Replacements in a nanobody against an Endozoicomonadaceae ATP-binding protein

The target, an ATP-binding protein from Endozoicomonadaceae: MSQLLKLEIDSQLSNTTLVAMAVRGVCAMTTLSPVEINRLELCLVEIVNNAIEHAYENKAGYPVEICVDLDKTMMNIAVSDWGQSIPDEVIQDKAEVAVDPEYPETWLCSGRGLHIVNKLMDQVSYESDQGKNSFTMKKELRH

The starting nanobody, numbered sequentially along its chain: DVQLVESGGGLVQPGGSLRLSCAASESIVSINIMAWYRQGPGEQRELVAVIPLFSRIIYADSVKGRFTISRDNAKNMVYLLMSNLRPEDTAVYYCNRGGEDPWGQGTQVTVSS

Predicted complex (target, then binder):
């Protein structure tokens, strides 16, 4: 049994805060710790901003879809857009900088937000297929 | 569990027009973002147009200015009006919820002189 929430926002960076607050509300239904929730929020903000900034080149008025799929063992969050895709080499070419998961200030200064997301979530993937681009984050839930 | 049934395809001459329809078994407001895709012979399925509930409509560059997507939420219908058709528009056209399962059977559009 899973529960599904779909949100559509307009491609304006100011809407990222609305998404973050809505998803924090969903996290309150889970066994995630406050630290895990804060990390998830930071990752979500980065992914949503990436869709607005890269896929739509900061042009307003375009759809960004956030799908939250919550079941007994997993929280899955997918952020989708219908704009420009990210080339694989761009995602994988970021230079490695020592980033401490316990010190969020190191994340903000790195300029490597998408790479940081991959280190903080249990699974992160990017798919670009049939004109739809999706970042998916997965986080295991304790029982 | 959403069933999508495409219709309105057929044989048309270059420069002609067709209107495709998509009937959904559930509320398309609940589905939210709807789209049309097409798949030509031996090709991968490609996006044609996306119609959100309130954000801007997105068209593939190849169909801008010639195709118009629309929706009638009360009737659970999505439409694709195709004008100035070209032979390269020949494909099976699919209605879909933003690129996710399930897919309908599609409707064939053939543009030939």
């Amino acid at each position: 049994m899973s529960q599904l929430l779909k949100l559509e926002i307009d491609s304006q960076l100011s809407n990222t805060t609305l998404v973050a607050m809505a998803v924090r509300g969903v996290c309150a239904m889970t066994t995630l710790s406050p630290v895990e929730i804060n990390r998830l929020e930071l990752c979500l903000v980065e992914i949503v901003n990436n869709a607005i900034e890269h896929a739509y080149e900061n042009k307003a008025g375009y759809p960004v879809e956030i799908c939250v799929d919550l079941d007994k063992t997993m929280m899955n969050i997918a952020v989708s857009d219908w704009g420009q895709s990210i080339p694989d080499e761009v995602i994988q070419d970021k230079a490695e900088v020592a980033v401490d998961p316990e010190y969020p200030e190191t994340w903000l200064c790195s300029g490597r937000g998408l790479h940081i997301v991959n280190k903080l979530m249990d699974q992160v993937s990017y798919e670009s297929d049939q004109g739809k681009n999706s970042f998916t984050m997965k986080k295991e839930l304790r029982h | 569990d959403v069933q999508l049934v495409e219709s309105g395809g057929g044989l048309v001459q270059p420069g002609g027009s067709l209107r495709l329809s998509c009937a959904a078994s559930e509320s398309i407001v609940s589905i939210n973002i709807m789209a049309w895709y097409r798949q030509g012979p031996g090709e991968q399925r490609e996006l044609v147009a996306v119609i959100p509930l309130f954000s801007r409509i997105i068209y593939a560059d190849s169909v801008k200015g010639r195709f118009t997507i629309s929706r009638d939420n009360a009737k659970n219908m999505v439409y694709l009006l195709m004008s100035n058709l070209r032979p390269e528009d020949t494909a099976v056209y699919y209605c879909n919820r933003g690129g996710e399962d399930p897919w309908g059977q599609g409707t064939q559009v053939t543009v030939s002189s």

All structures and binding effects here were computed rather than measured, and they may be mistaken.

1. My read on F54R was a probable loss in predicted affinity relative to the starting design, which served as the first template. The replacement exchanged an aromatic ring in the binder's CDR2 for a long, positively charged side chain. Neither molecule could be placed reliably on the target, so there were no trustworthy contacts to explain the loss. F54 stayed.

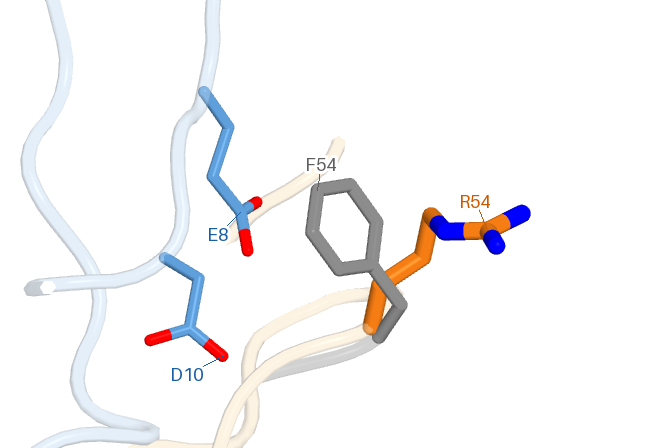
F54R with target E8 and D10, showing the old side chain in gray, the new one in orange and target residues in blue. In every panel, a dashed line is a polar contact in that particular model; the discussion ignores those that don't recur across predictions.

2. Modelling P52L suggested poorer binding to the target. Leucine removed the backbone restraint that proline imposed on CDR2, which may have loosened the loop. With the binding orientation uncertain before and after, that was only a guess, and the template kept P52.

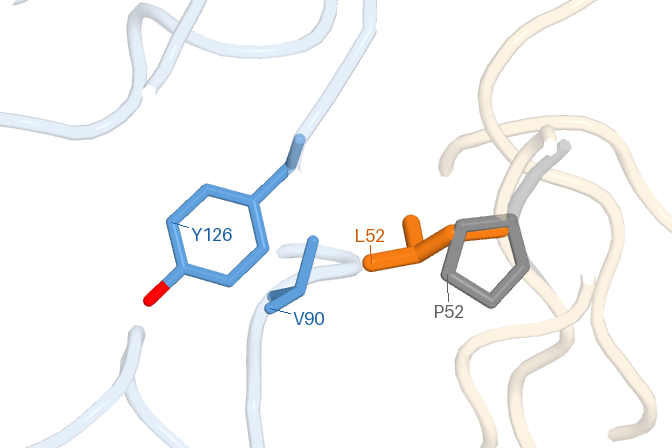
P52L with target V90 and Y126, the old binder laid onto the new pose.

3. The V50W variant was predicted to leave the nanobody less able to bind the target. It put the largest aromatic side chain in place of a small, branched one at the start of CDR2. The complex remained poorly defined, so I could not tie the loss to any contact, and tryptophan was dropped.

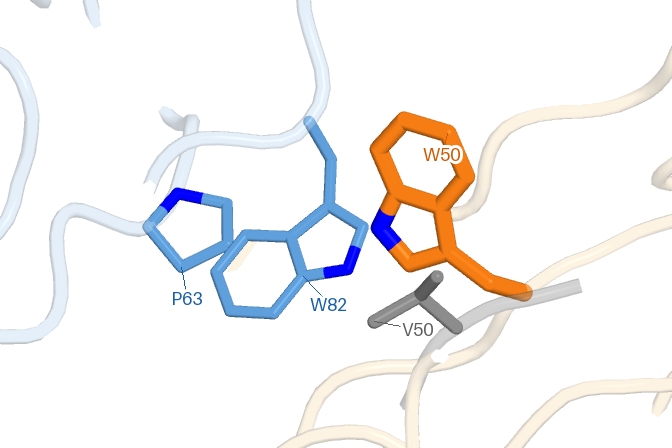
V50W shown with target P63 and W82.

4. V50Y came out as a downgrade to predicted binding. Tyrosine offered a smaller ring than tryptophan and a hydroxyl group, but it too left the binder without a convincing position on the target. The two results suggested that aromatic bulk was unwelcome here, and the template was unchanged.

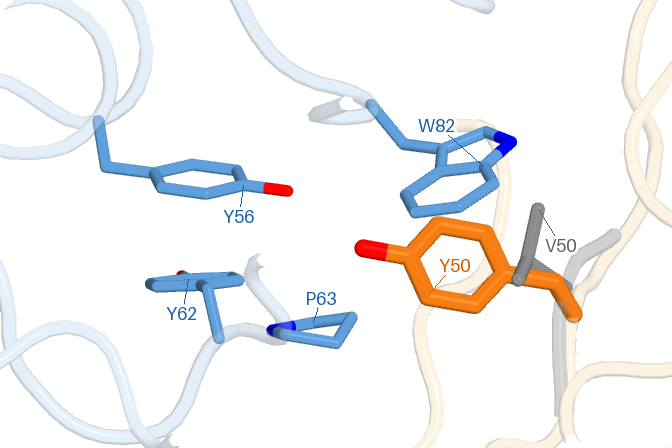
V50Y shown with target Y56, Y62, P63 and W82.

5. With V50L in place, the binder outperformed the template in the predictions. A credible complex emerged for the first time, with binder L50 resting against target W82. Leucine reaches one carbon farther than valine and is less bulky than the aromatics, so it plausibly met the indole ring without crowding it. This variant became the template.

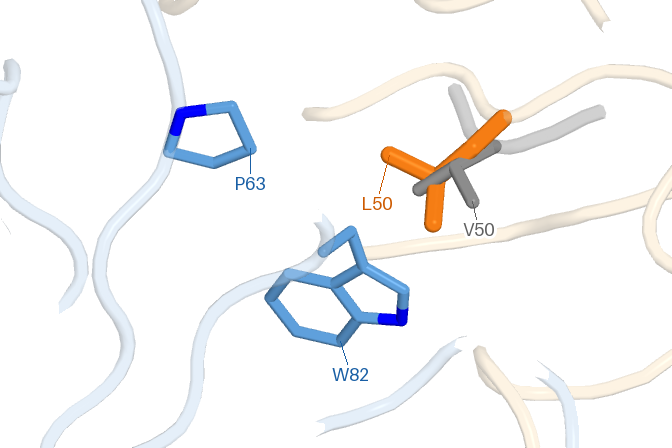
V50L shown with target P63 and W82.

6. The G98V form of the binder was expected to grip the target less tightly. In the template, the backbone of this CDR3 glycine hydrogen-bonded to target W82, whereas with valine the whole docking arrangement became uncertain. A side chain that branches so near the backbone may have distorted the loop or lacked room. Glycine was retained.

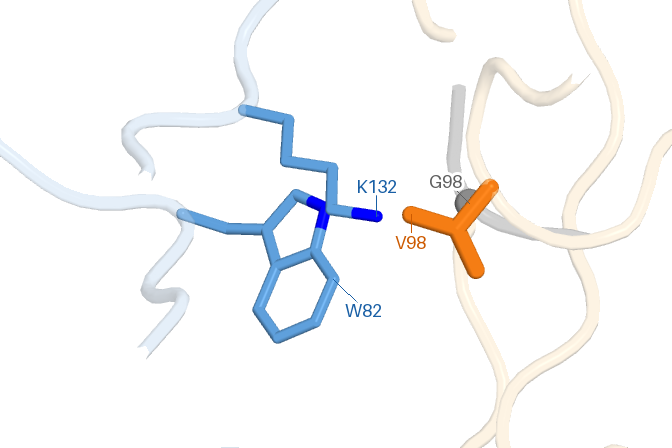
G98V shown with target W82 and K132.

7. I read G98Q as a probable large loss in computed affinity. Glutamine is longer and more polar than valine, yet the defined complex, with its backbone hydrogen bond to target W82, disappeared again. Branching near the backbone therefore seemed unlikely to be the whole problem at this position, and the replacement was discarded.

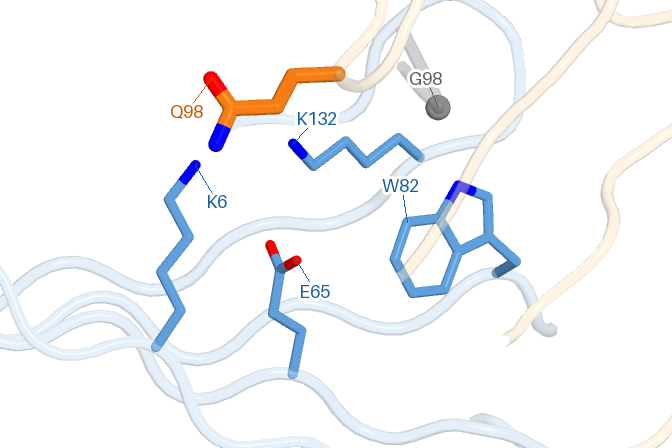
G98Q shown with target K6, E65, W82 and K132.

8. The calculation for G99N pointed to poorer binding. This next CDR3 glycine only grazed target Q130, but asparagine left the binder with no dependable placement. So slight a contact hardly explained the loss, and I suspected that the loop benefited from glycine's small size or flexibility. G99 stayed.

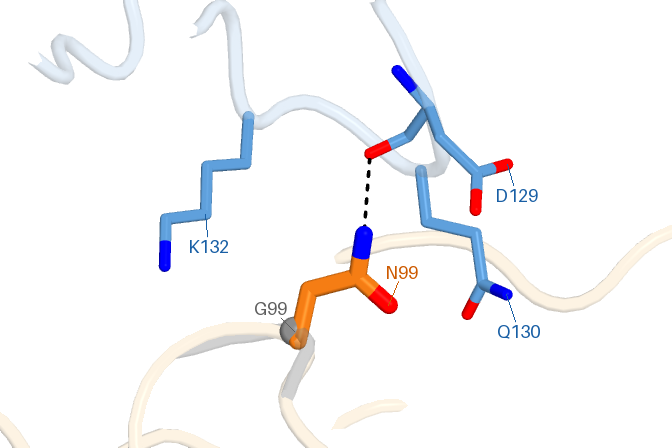
G99N shown with target D129, Q130 and K132.

9. The I58V variant was modelled as less able to bind the target. Binder I58, in CDR2, had lain against target Y62 and P63, and shortening it by one carbon was enough to put the binding mode in doubt. Isoleucine's extra reach probably helped it cover those two rings, and it remained in the template.

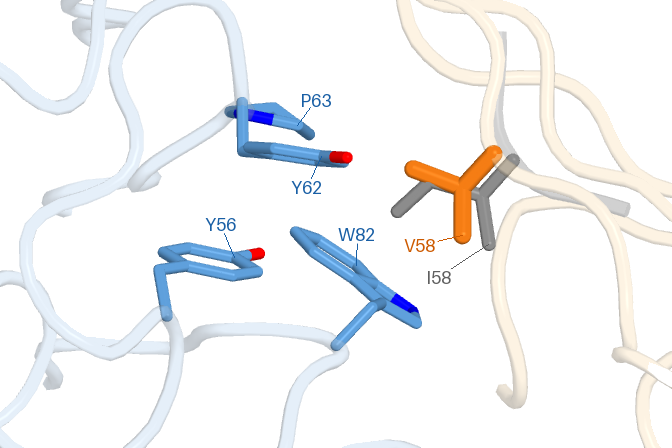
I58V shown with target Y56, Y62, P63 and W82.

10. F54I amounted to an upgrade in predicted binding. Like phenylalanine, isoleucine at this CDR2 position leaned on target E8 and hydrogen-bonded to it through the binder's backbone. Elsewhere, binder I33 lost its contact with target E65, so the contacts gave no clear reason for the gain. A compact aliphatic group may simply have fitted better than a ring or the arginine tried earlier. I54 joined L50 in the template.

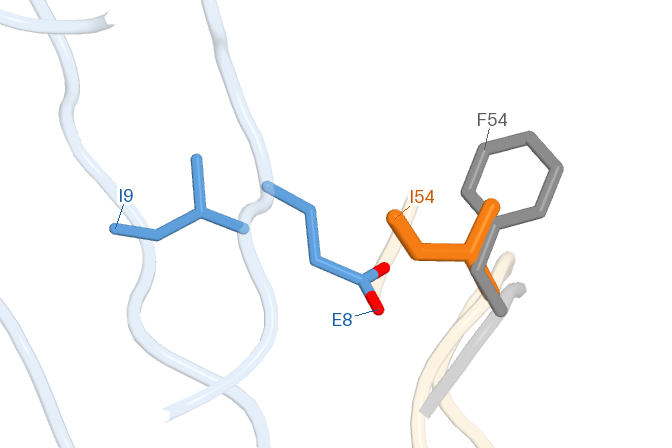
F54I shown with target E8 and I9.

11. Carrying R56V, the binder roughly matched the template in computed binding. Both residues at this CDR2 position made a backbone-to-backbone hydrogen bond with target G61 and sat against target G61 and Y62. Since such different side chains did the same job, arginine's charge and length appeared to contribute little. With no clear gain, the template kept R56.

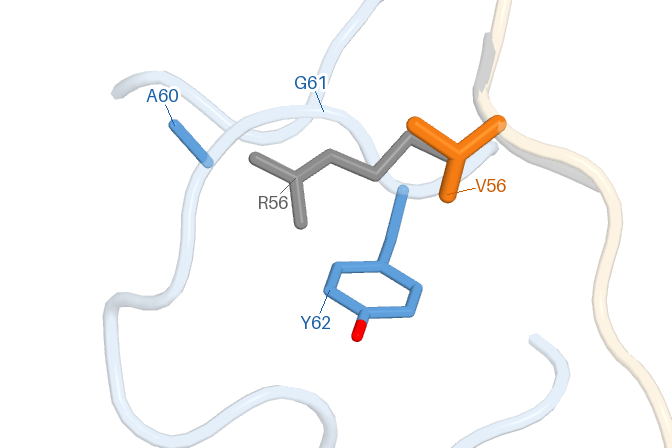
R56V shown with target A60, G61 and Y62.

12. The S55G form was predicted to hold the target far less tightly. Binder S55, in CDR2, had hydrogen-bonded to target E8 through both its backbone and its hydroxyl while nestling against target Y62 and P63. With glycine, no reliable complex remained. Removing the hydroxyl and freeing the backbone probably undid an important anchor, and serine was kept.

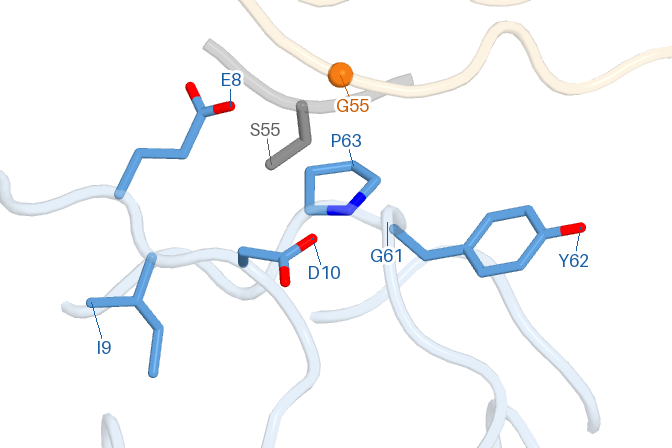
S55G shown with target E8, I9, D10, G61, Y62 and P63.

13. My reading of R56G was a probable gain in predicted affinity. Glycine preserved the main-chain hydrogen bond with target G61 but gave up the packing against target G61 and Y62. Meanwhile, binder S55 gained a hydrogen bond to the backbone of target I9, and binder E100 lost contact with target K132. Because valine had made no difference, I inferred that the benefit came from glycine's backbone freedom more than from removing the charge. G56 was carried forward.

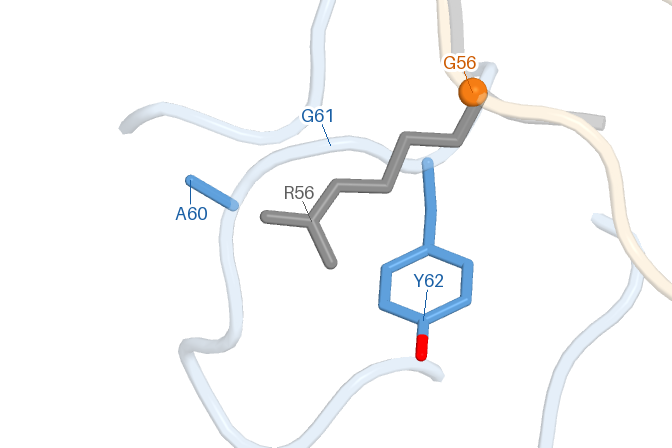
R56G shown with target A60, G61 and Y62.

14. Modelling G98P suggested better binding to the target. Where glycine had made a backbone hydrogen bond to target W82, proline laid its ring against that tryptophan and made a backbone hydrogen bond to target K132. In the binder's framework, R45 came to rest on target Q130, while Y37 lost both its packing there and its hydrogen bond to that residue's backbone. Binder S55 also traded its bond to the target I9 backbone for one to target D10. Unlike valine or glutamine, proline may have fixed a suitable CDR3 turn while supplying a compact nonpolar surface. This variant became the template.

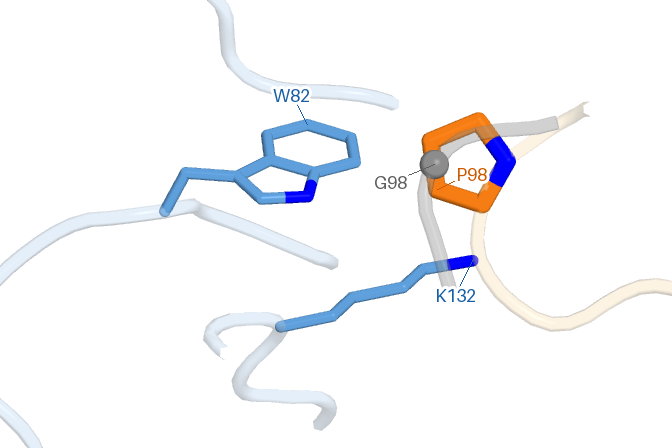
G98P shown with target W82 and K132.

15. The L50M variant was expected to leave the nanobody much less able to bind. Methionine still touched target W82, and binder L53 even gained packing against target E8, so the contacts did not account for the drop. Given the earlier results with valine and the aromatics, the site may have preferred leucine's particular size and branched shape. L50 stayed.

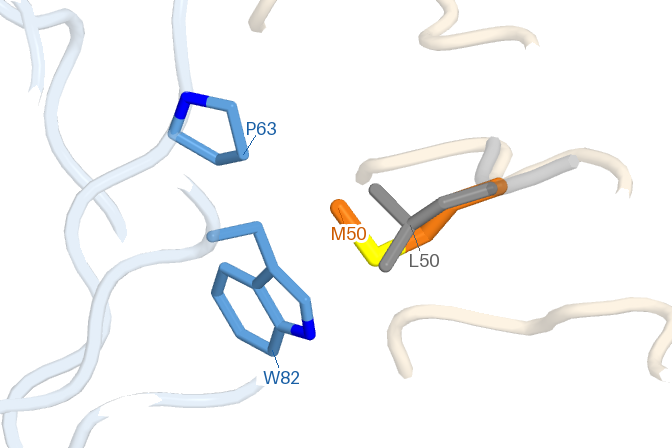
L50M shown with target P63 and W82.

16. P98K registered as a major downgrade to computed binding. Lysine removed the ring that had met target W82, and the binder no longer settled into a credible orientation. The loss of proline's rigidity probably mattered, and a positive charge near target K132 could have added to the cost. Proline was retained.

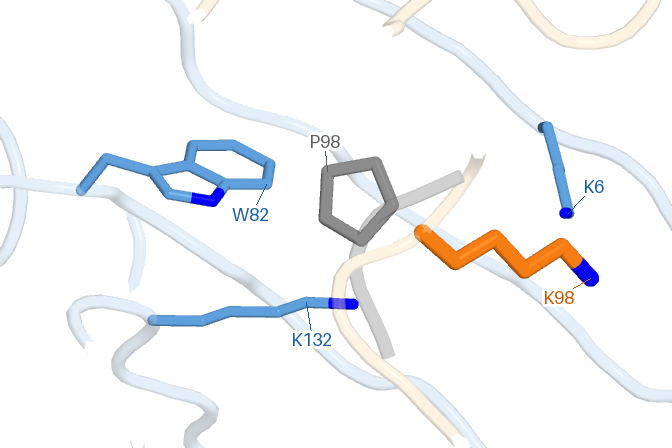
P98K shown with target K6, W82 and K132.

17. With G99D in place, the binder fell far short of the template in the predictions. Glycine had only brushed target K132, whereas aspartate formed a salt bridge with it, and binder S55 lost its hydrogen bond to target D10. The new charge pair apparently did not repay the cost of replacing glycine. As with asparagine, a side chain here may have strained CDR3 or shifted the binder, and G99 was kept.

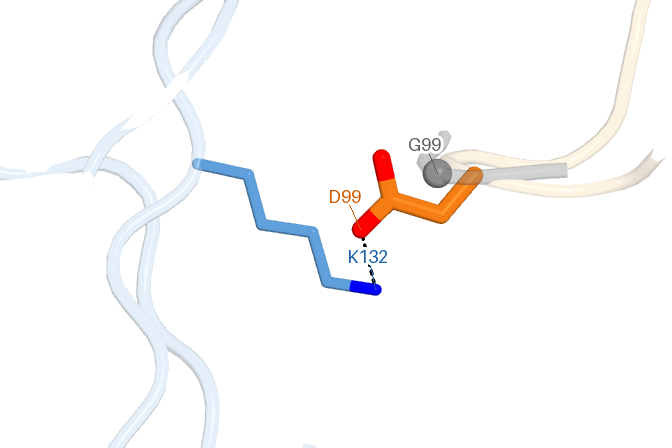
G99D shown with target K132.

18. The P98Y form was computed to grip the target far less tightly. Tyrosine could in principle stack on target W82, but proline's packing there and its backbone bond to target K132 gave way to an ill-defined complex. Together with valine, glutamine and lysine, this suggested that compactness and loop geometry counted for more than added surface. The template was unchanged.

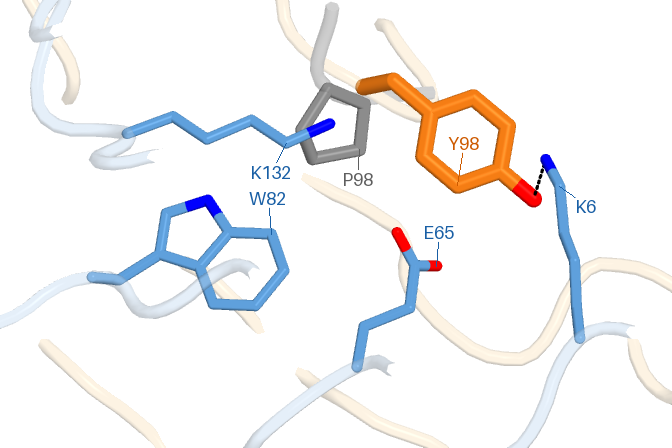
P98Y shown with target K6, E65, W82 and K132.

The best design overall was variant 14, which carried V50L/F54I/R56G/G98P. It was predicted to bind far better than the starting nanobody, although confidence in its modelled interface was only moderate.

Its sequence: DVQLVESGGGLVQPGGSLRLSCAASESIVSINIMAWYRQGPGEQRELVALIPLISGIIYADSVKGRFTISRDNAKNMVYLLMSNLRPEDTAVYYCNRPGEDPWGQGTQVTVSS

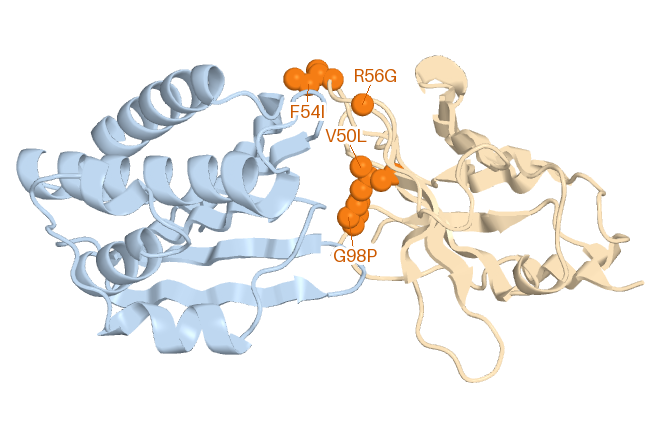
The whole final complex, with the target in pale blue, the binder in pale orange and the side chains that differ from the start as orange spheres.

The predictions favored a binder that surrounded target W82 with nonpolar side chains of modest size, supplied here by I33 in CDR1, L50 in CDR2 and P98 in CDR3. Shape appeared to matter as much as hydrophobicity. Leucine was preferred at binder position 50 over valine, methionine, tyrosine and tryptophan. At position 98, proline did best and glycine was tolerated, while valine and especially glutamine, lysine and tyrosine were disfavored.

CDR2 carried much of the remaining modelled interface. The backbones of binder L53, I54 and S55 hydrogen-bonded to target E8, and I54 packed against target E8 and I9. Binder S55 also bonded to target D10 and the backbone of target Y62, while binder G56 paired its backbone with that of target G61. Binder P52 met target P63, and binder I58 covered target Y62 and P63. Outside this loop, binder R45 touched target Q130 and binder E100 formed a salt bridge with target K6, though neither was tested by replacement.

Beyond the W82 cluster, then, the predictions favored proline at binder position 52, isoleucine at 54 and 58, serine's small hydroxyl-bearing side chain at 55, and glycine at 56 and 99. They argued against trimming S55 or I58, putting arginine at 54, or giving position 99 a polar side chain, even one that offered the target a salt bridge.